# Reshaping a nanobody interface against a PepSY domain-containing protein

The target was a PepSY domain-containing protein from Cyanophyceae, and the sequence shown may represent a single domain of it. The binding site spanned a helical face, nearby strands and adjoining loops. None of these binders was made or assayed, so all structures and binding effects are predictions.

Target sequence: MESSVKNLPKIDVRAAVGLAQKYFNNLQDMIDSSIQSLRLEEVELSEDKQFWLITLGFDCVNSNNPLQEVPQYDREYKIFKINAETGEVESMKIREF

Starting nanobody: QVQLVESGGGLVQAGGSLRLSCAASGFTSSDYIMGWYRQAPGKEREFVAAIISITGSTYYADSVKGRFTISRDNAKNTVYLQMNSLKPEDTAVYYCAVLGFPDTPYGDFEDYWGQGTQVTVSS

Here is the predicted structure of the unmutated complex.
């Protein structure tokens, strides 16, 4: 009864990072089109080992001051909570330092 | 052009040790994950170990934890897998893999695999 339901493989760290980037890419048209310098900032497995916590960092163009000769960029971070058993991205949240 | 070259495989008796190496060249991403996967005959390829370029953090499959150690030589762009207390169940083709993280949201991963090196553990 239970064996057929539990055949899903555990998501490894490489797969988790890929899922986070793919999730972010699919949503970027709805969030901000001026993103650059995307970097993998942190990777952490939760204490109970059920979730990957993936932090991506990126530069966003700050265009609030039109008098600047060079575009100003602010660094932003998103943390992705990914189910380590299923690969489901359960949340994407702003991360502040 | 990215190239991944594995070495260090071979035949070893149970309880023995081997050290695998993976030399990477032509790799352009600054953020990446390097690791090892293995595939035994008739089985699916499985994760063994990985190391994160930025943090140096390491991750292991439960079946190898405590026996295998992954490490990296940044100067040589080389990843090592020290395999101790080897068991017949560790017999497989071991693949080096790298996932280079794109620096834009629209970029594809730099996802490369080596050709594999055979590890055979005899009883």

Numbering is sequential along each chain and follows no antibody scheme. The target's helical face presented V13, R14, V17, Q21 and N25, while a loop carrying S37 and L38 led into the strand residues R39, L40, E41 and V43. In the starting model, the nanobody's CDR1 and CDR2 loops met both strand and helix, CDR3 reached from the helix across to the loop, and framework residues lay against target D12 and R14. Each trial was compared with the best design so far, called the baseline.

## Trial 1: D31S + G107T

D31S + G107T came out far ahead in the prediction and became the baseline. In CDR1, serine gave up the aspartate's salt bridge to target R39 but still rested against that residue and hydrogen-bonded to the target L40 backbone. In CDR3, T107 made no lasting contact. Elsewhere, binder A97 and L99 gained packing against target R14 and V17 respectively, while binder D103 lost its backbone hydrogen bonds. Better seating on the helix may have helped, though neither mutation could be credited alone.

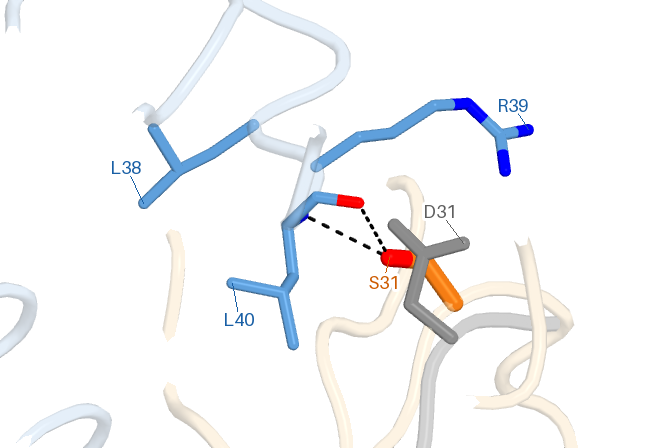
D31S beside target L38, R39 and L40, with the old side chain in gray, the new one in orange and target residues in blue. These views use one predicted model apiece and draw its polar contacts as dashes; only those that persist from model to model count as bonds in the text.

## Trial 2: S31I + D103L

The predicted effect of S31I + D103L was strongly negative. Binder S31 had hydrogen-bonded to target L40, while D103 in CDR3 had only grazed target S37. The variant could not be placed reliably, so its contacts were unknown. Both substitutions removed polar groups, which may have suited the target's exposed backbone poorly.

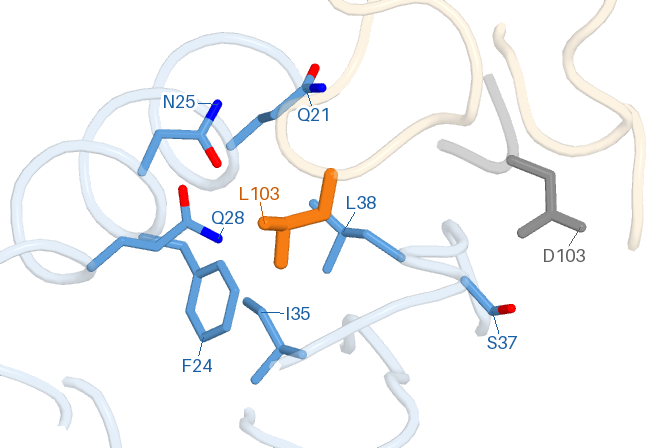
D103L, overlaid on the baseline pose, near target Q21, I35, S37 and L38.

## Trial 3: G100P + F109Y

G100P + F109Y, both in CDR3, underperformed in silico. Proline brushed target Q21 where glycine had made no stable contact, and tyrosine lay against Q21 as phenylalanine had. Target R14 lost a hydrogen bond to the binder's V98 backbone but gained one to Y37. Proline may have constrained the loop unfavorably, although the contacts gave no clear explanation.

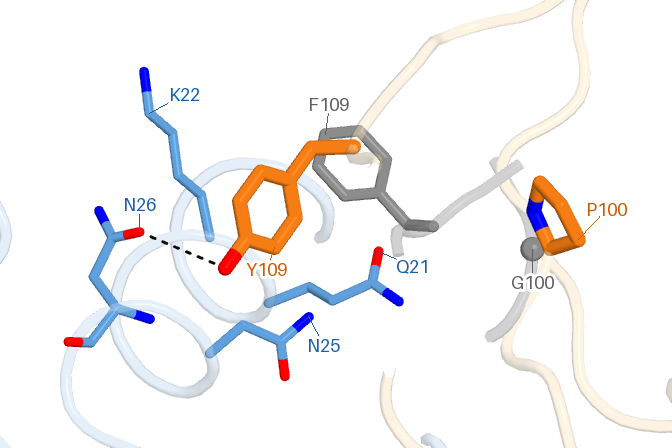
G100P + F109Y near target Q21, K22 and N25, with the old binder overlaid on the new pose.

## Trial 4: F101W + T107D

Predicted affinity was lower with F101W + T107D. In CDR3, F101 had reached target V17, Q21, L38, R39, L40 and L56. Tryptophan added a hydrogen bond to target Q21 but lost L38, R39 and L56, suggesting that its larger ring fitted this mostly hydrophobic patch less well. Binder position 107 remained out of steady contact.

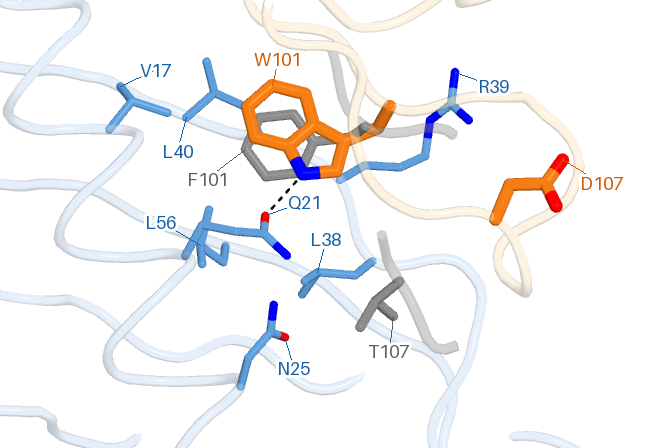
F101W + T107D with target V17, Q21, L38, L40 and L56.

## Trial 5: I52L + V98G

I52L + V98G was expected to reduce affinity. Leucine in CDR2 preserved the contact with target V43, although binder Y59 lost its packing there. In CDR3, G98 merely skimmed target R14, where V98 had formed a backbone hydrogen bond. Glycine retains the necessary backbone atoms, so added flexibility may have moved them out of position.

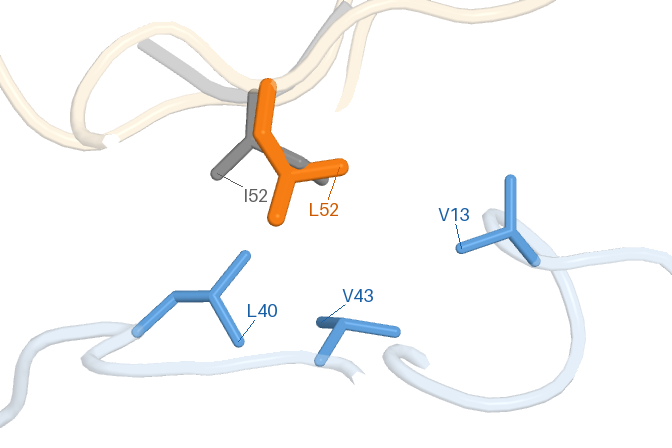
I52L beside target V13, L40 and V43.

## Trial 6: I33V + V98P

I33V + V98P fell far behind in the prediction. No dependable model of the complex emerged. In the baseline, I33 in CDR1 had covered target V13, R14 and V17, and the binder's V98 backbone had bonded to R14. Proline restricts backbone geometry and could have distorted the base of CDR3, but this trial did not separate the two mutations.

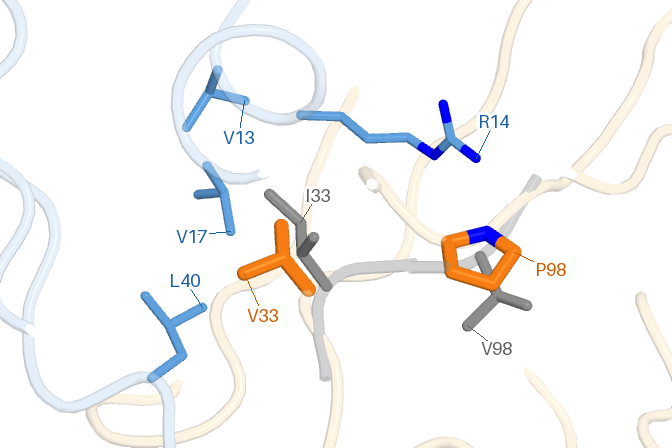
I33V + V98P, overlaid on the baseline pose, with target V13, R14, V17 and L40.

## Trial 7: S31E + V98D

With S31E + V98D, predicted affinity was much lower. The mutations put negative charges at positions that had hydrogen-bonded to target L40 and R14, and the resulting pose was too uncertain to interpret. Target R39 and R14 offered positive charge nearby, but that may not have compensated for disturbing the local fit.

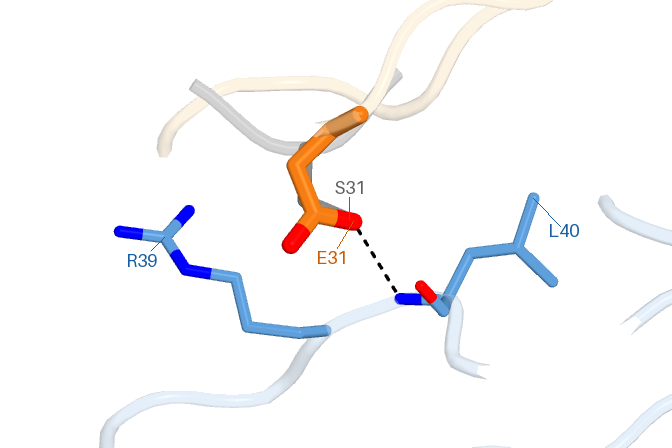
S31E beside target R39 and L40.

## Trial 8: S31R + L99F

S31R + L99F had a negative predicted effect. Arginine formed a salt bridge with target E41 but lost serine's hydrogen bond to the target L40 backbone. In CDR3, phenylalanine contacted target V13 and R14 instead of R14 and V17, while binder I33 and A97 lost their packing against R14. The bulkier ring may have crowded its neighbors on the helix.

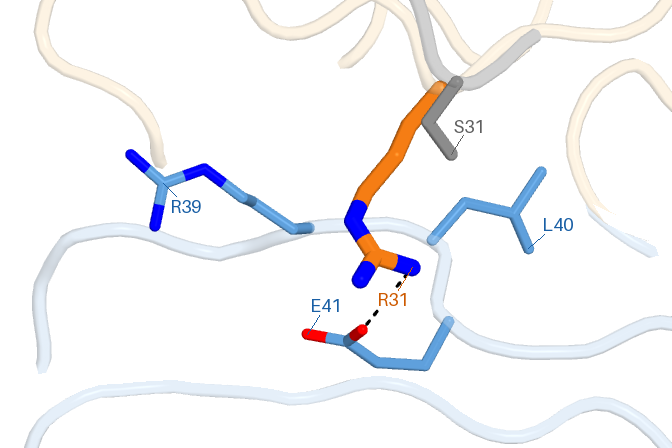
S31R near target R39, L40 and E41, with the old binder overlaid on the new pose.

## Trial 9: I33F + F101A

I33F + F101A underperformed by a wide margin in silico. Alanine retained none of F101's contacts, and F33 in CDR1 kept target V13 and R14 but lost V17. The hydrogen bond from binder S31 to target L40 also disappeared. Vacating the hydrophobic patch was a plausible cost, which new contacts from binder Y32 and D108 apparently did not offset.

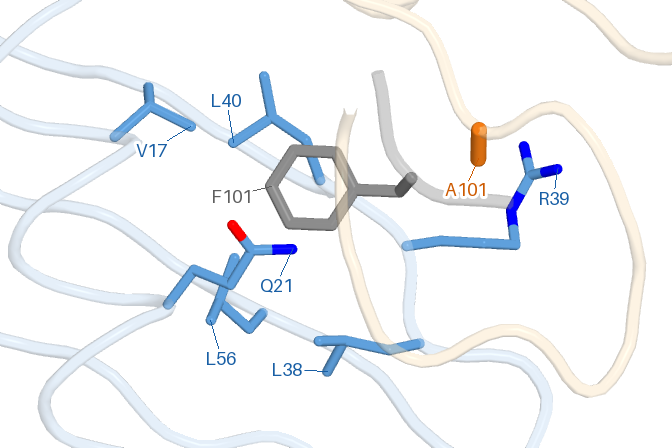
F101A with target V17, Q21, L38, L40 and L56.

## Trial 10: F101V + F109A

F101V + F109A was expected to enhance affinity and became the baseline. Valine reached less of the target than phenylalanine had, but still packed against Q21, L38 and L40. Binder A109 only brushed target Q21, where the old ring had rested. Meanwhile, binder D103 regained backbone hydrogen bonds with target S37 and L38, and binder L99 reached target G18. Removing both rings may have let CDR3 settle closer while keeping the hydrophobic patch covered.

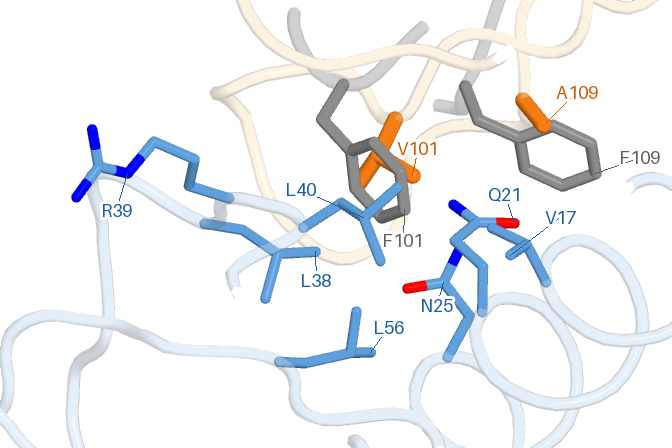
F101V + F109A with target V17, Q21, N25, L38 and L40.

## Trial 11: L99M + V101A

L99M + V101A came out far behind in the prediction. Binder L99 had lain against target R14, V17 and G18, and V101 against target Q21, L38 and L40. The variant had no trustworthy pose. As in trial 9, alanine may have been too small at position 101, though both trials carried a second mutation.

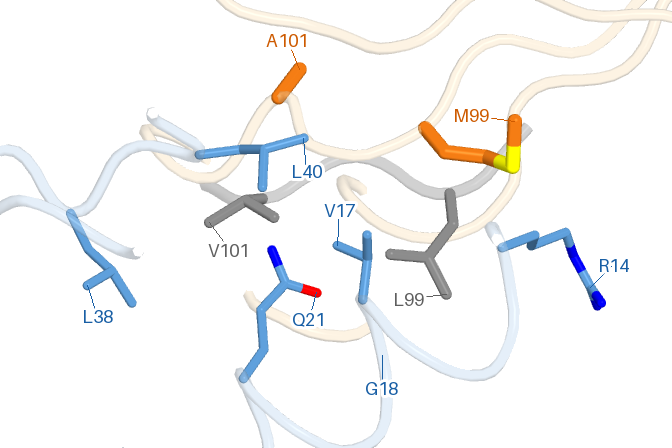
L99M + V101A near target R14, V17, G18, Q21, L38 and L40.

## Trial 12: S30D + I33V + Y106G

S30D + I33V + Y106G outperformed the baseline in silico and replaced it. In CDR1, position 30 still made no stable contact, and V33 kept target R14 and V17 while releasing V13. In CDR3, glycine preserved the backbone hydrogen bond to target N25, which needed no tyrosine ring. These contacts did not explain the gain. The tolerance of I33V here did, however, point toward V98P as the likelier problem in trial 6.

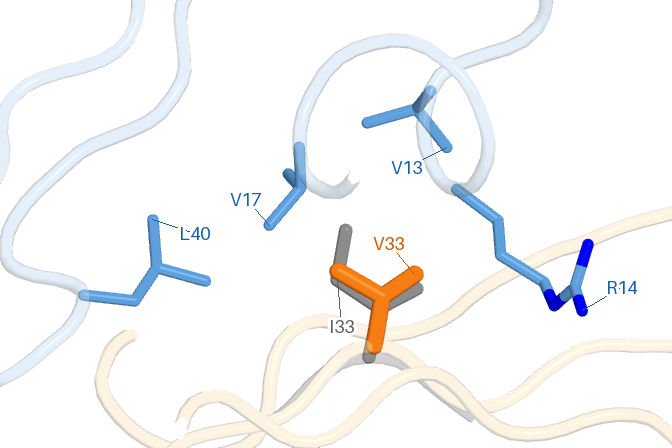
I33V beside target V13, R14, V17 and L40.

## Trial 13: A97G + V101T + P102N

A97G + V101T + P102N was expected to reduce affinity sharply. The variant's placement was unreliable. Previously, A97 had packed against target R14, V101 had covered the hydrophobic patch, and P102 had lightly touched target Q21 and L38. Threonine is about valine's size but brings a hydroxyl that may have suited the leucines poorly, and the other mutations could have loosened CDR3.

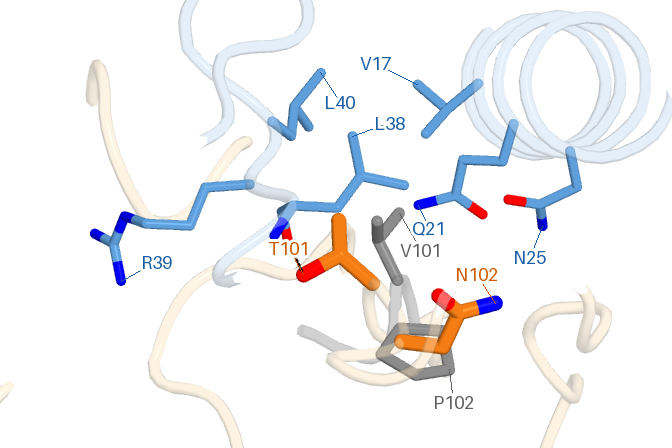
V101T + P102N near target V17, Q21, L38 and L40.

## Trial 14: Y32R + D108S + A109I

Y32R + D108S + A109I had a large negative predicted effect. All three original residues had made only glancing contacts. In CDR1, R32 formed a salt bridge with target E41 but sat near the like-charged R39. In CDR3, S108 stayed peripheral, while I109 pressed against target Q21, L38 and R39. The pose shifted, with binder S31 losing target L40 and binder V33 losing target R14, so the new contacts may have displaced more useful ones.

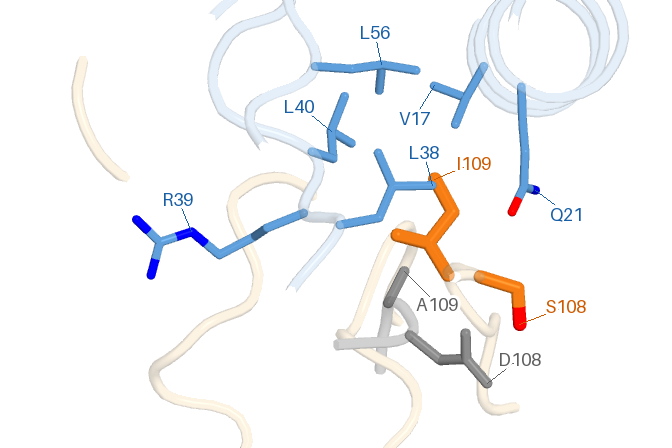
D108S + A109I near target Q21, L38 and R39, with the old binder overlaid on the new pose.

## Trial 15: D103Q + D108M

Predicted affinity was far lower for D103Q + D108M in CDR3. Glutamine kept the backbone hydrogen bonds to target S37 and L38 but lost the packing against S37, and methionine lost D108's light contact with target Q21 and N25. Binder S31, I54 and A97 also lost packing, although D30 gained a salt bridge to target R39. The aspartates may have supported the loop's shape, but the contacts only partly explained so large a drop.

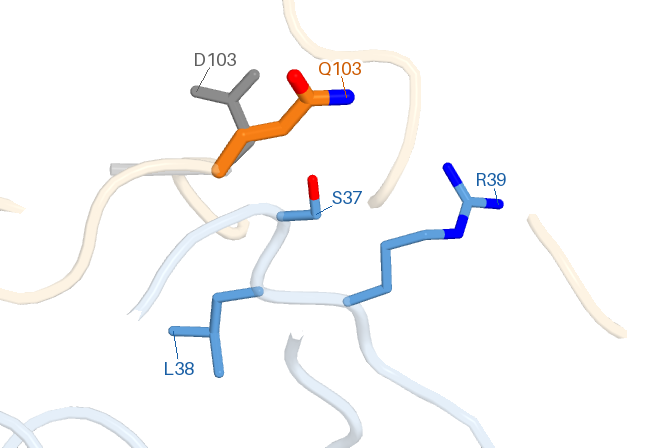
D103Q beside target S37, L38 and R39.

## Trial 16: I54V + G100I

I54V + G100I left predicted affinity essentially unchanged, and the baseline was kept. In CDR2, valine contacted target L40 and E41 instead of R39. In CDR3, isoleucine made no stable contact, like the glycine before it. New hydrogen bonds to target R14, Q21 and N25 appeared elsewhere, while binder V101 lost its packing against Q21, so gains and losses may have balanced.

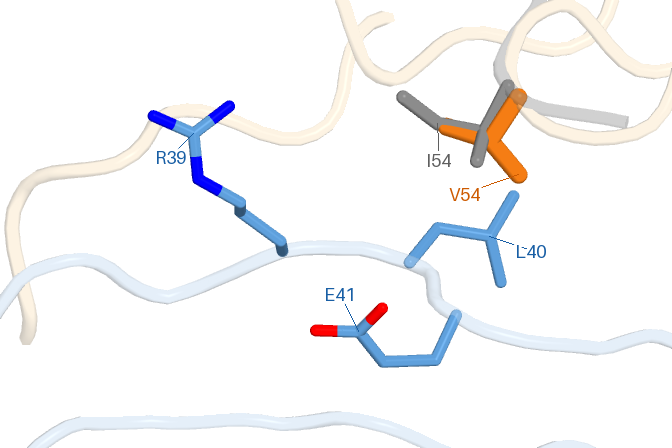
I54V beside target R39, L40 and E41.

## Trial 17: Y32I + P105I

Y32I + P105I markedly underperformed in silico. Position 32 in CDR1 lost its faint contact with target L40. In CDR3, I105 kept target Q28, I35 and L38 and exchanged Q36 for F24. Binder A97, L99 and V101 each lost packing along the helix, suggesting that proline's rigidity may have helped position the wider loop.

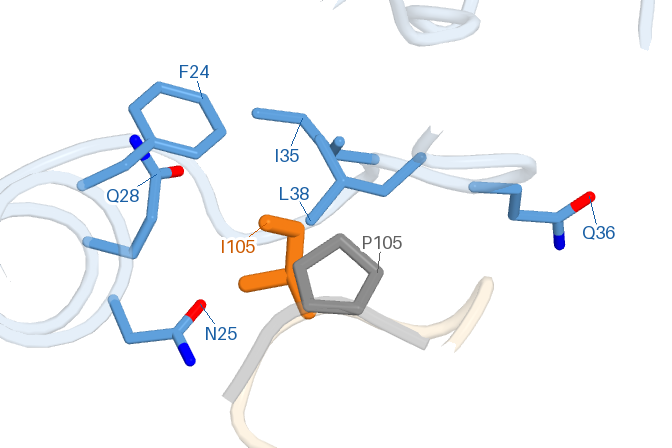
P105I among target F24, Q28, I35, Q36 and L38.

## The final design and what this target favors

The best design came from trial 12 and finished far ahead of the start in the prediction. It carried S30D + D31S + I33V + F101V + Y106G + G107T + F109A.

Final sequence: QVQLVESGGGLVQAGGSLRLSCAASGFTSDSYVMGWYRQAPGKEREFVAAIISITGSTYYADSVKGRFTISRDNAKNTVYLQMNSLKPEDTAVYYCAVLGVPDTPGTDAEDYWGQGTQVTVSS

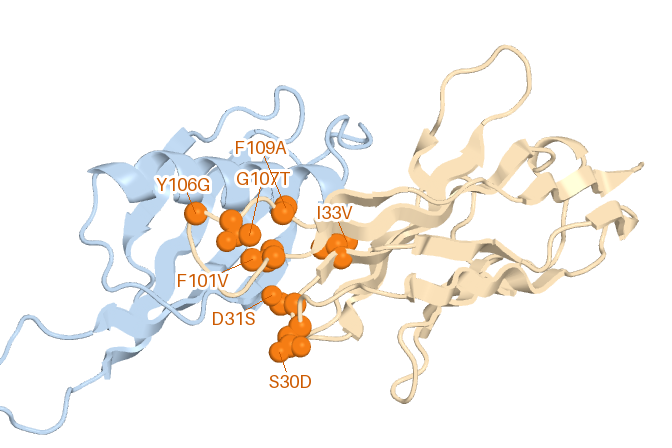
The final complex, with the target in pale blue, the binder in pale orange and side chains that differ from the start as orange spheres.

Along the helix, the predictions favor modest aliphatic side chains at binder positions 33, 97 and 99, around target R14 and V17. Binder Y37, F47, W113 and the salt-bridging D111 completed the surface facing target D12 to R14, though none was varied. On the strand, the favored arrangement has a small polar serine at binder position 31 bonding to the target L40 backbone, with binder I52 and Y59 against target V43.

In CDR3, the predictions favor a compact hydrophobic residue at 101 against target L38 and L40, with valine doing best when paired with alanine at 109. They also favor keeping V98, D103 and P105, in a loop whose backbone can hydrogen-bond to target Q21, N25, S37 and L38.

The predictions argue against alanine, threonine or tryptophan at binder position 101, large or charged residues at 31, aromatic rings at 33 or 99, and salt bridges gained at the expense of existing packing. Because every trial combined mutations, these preferences for individual positions remain inferences.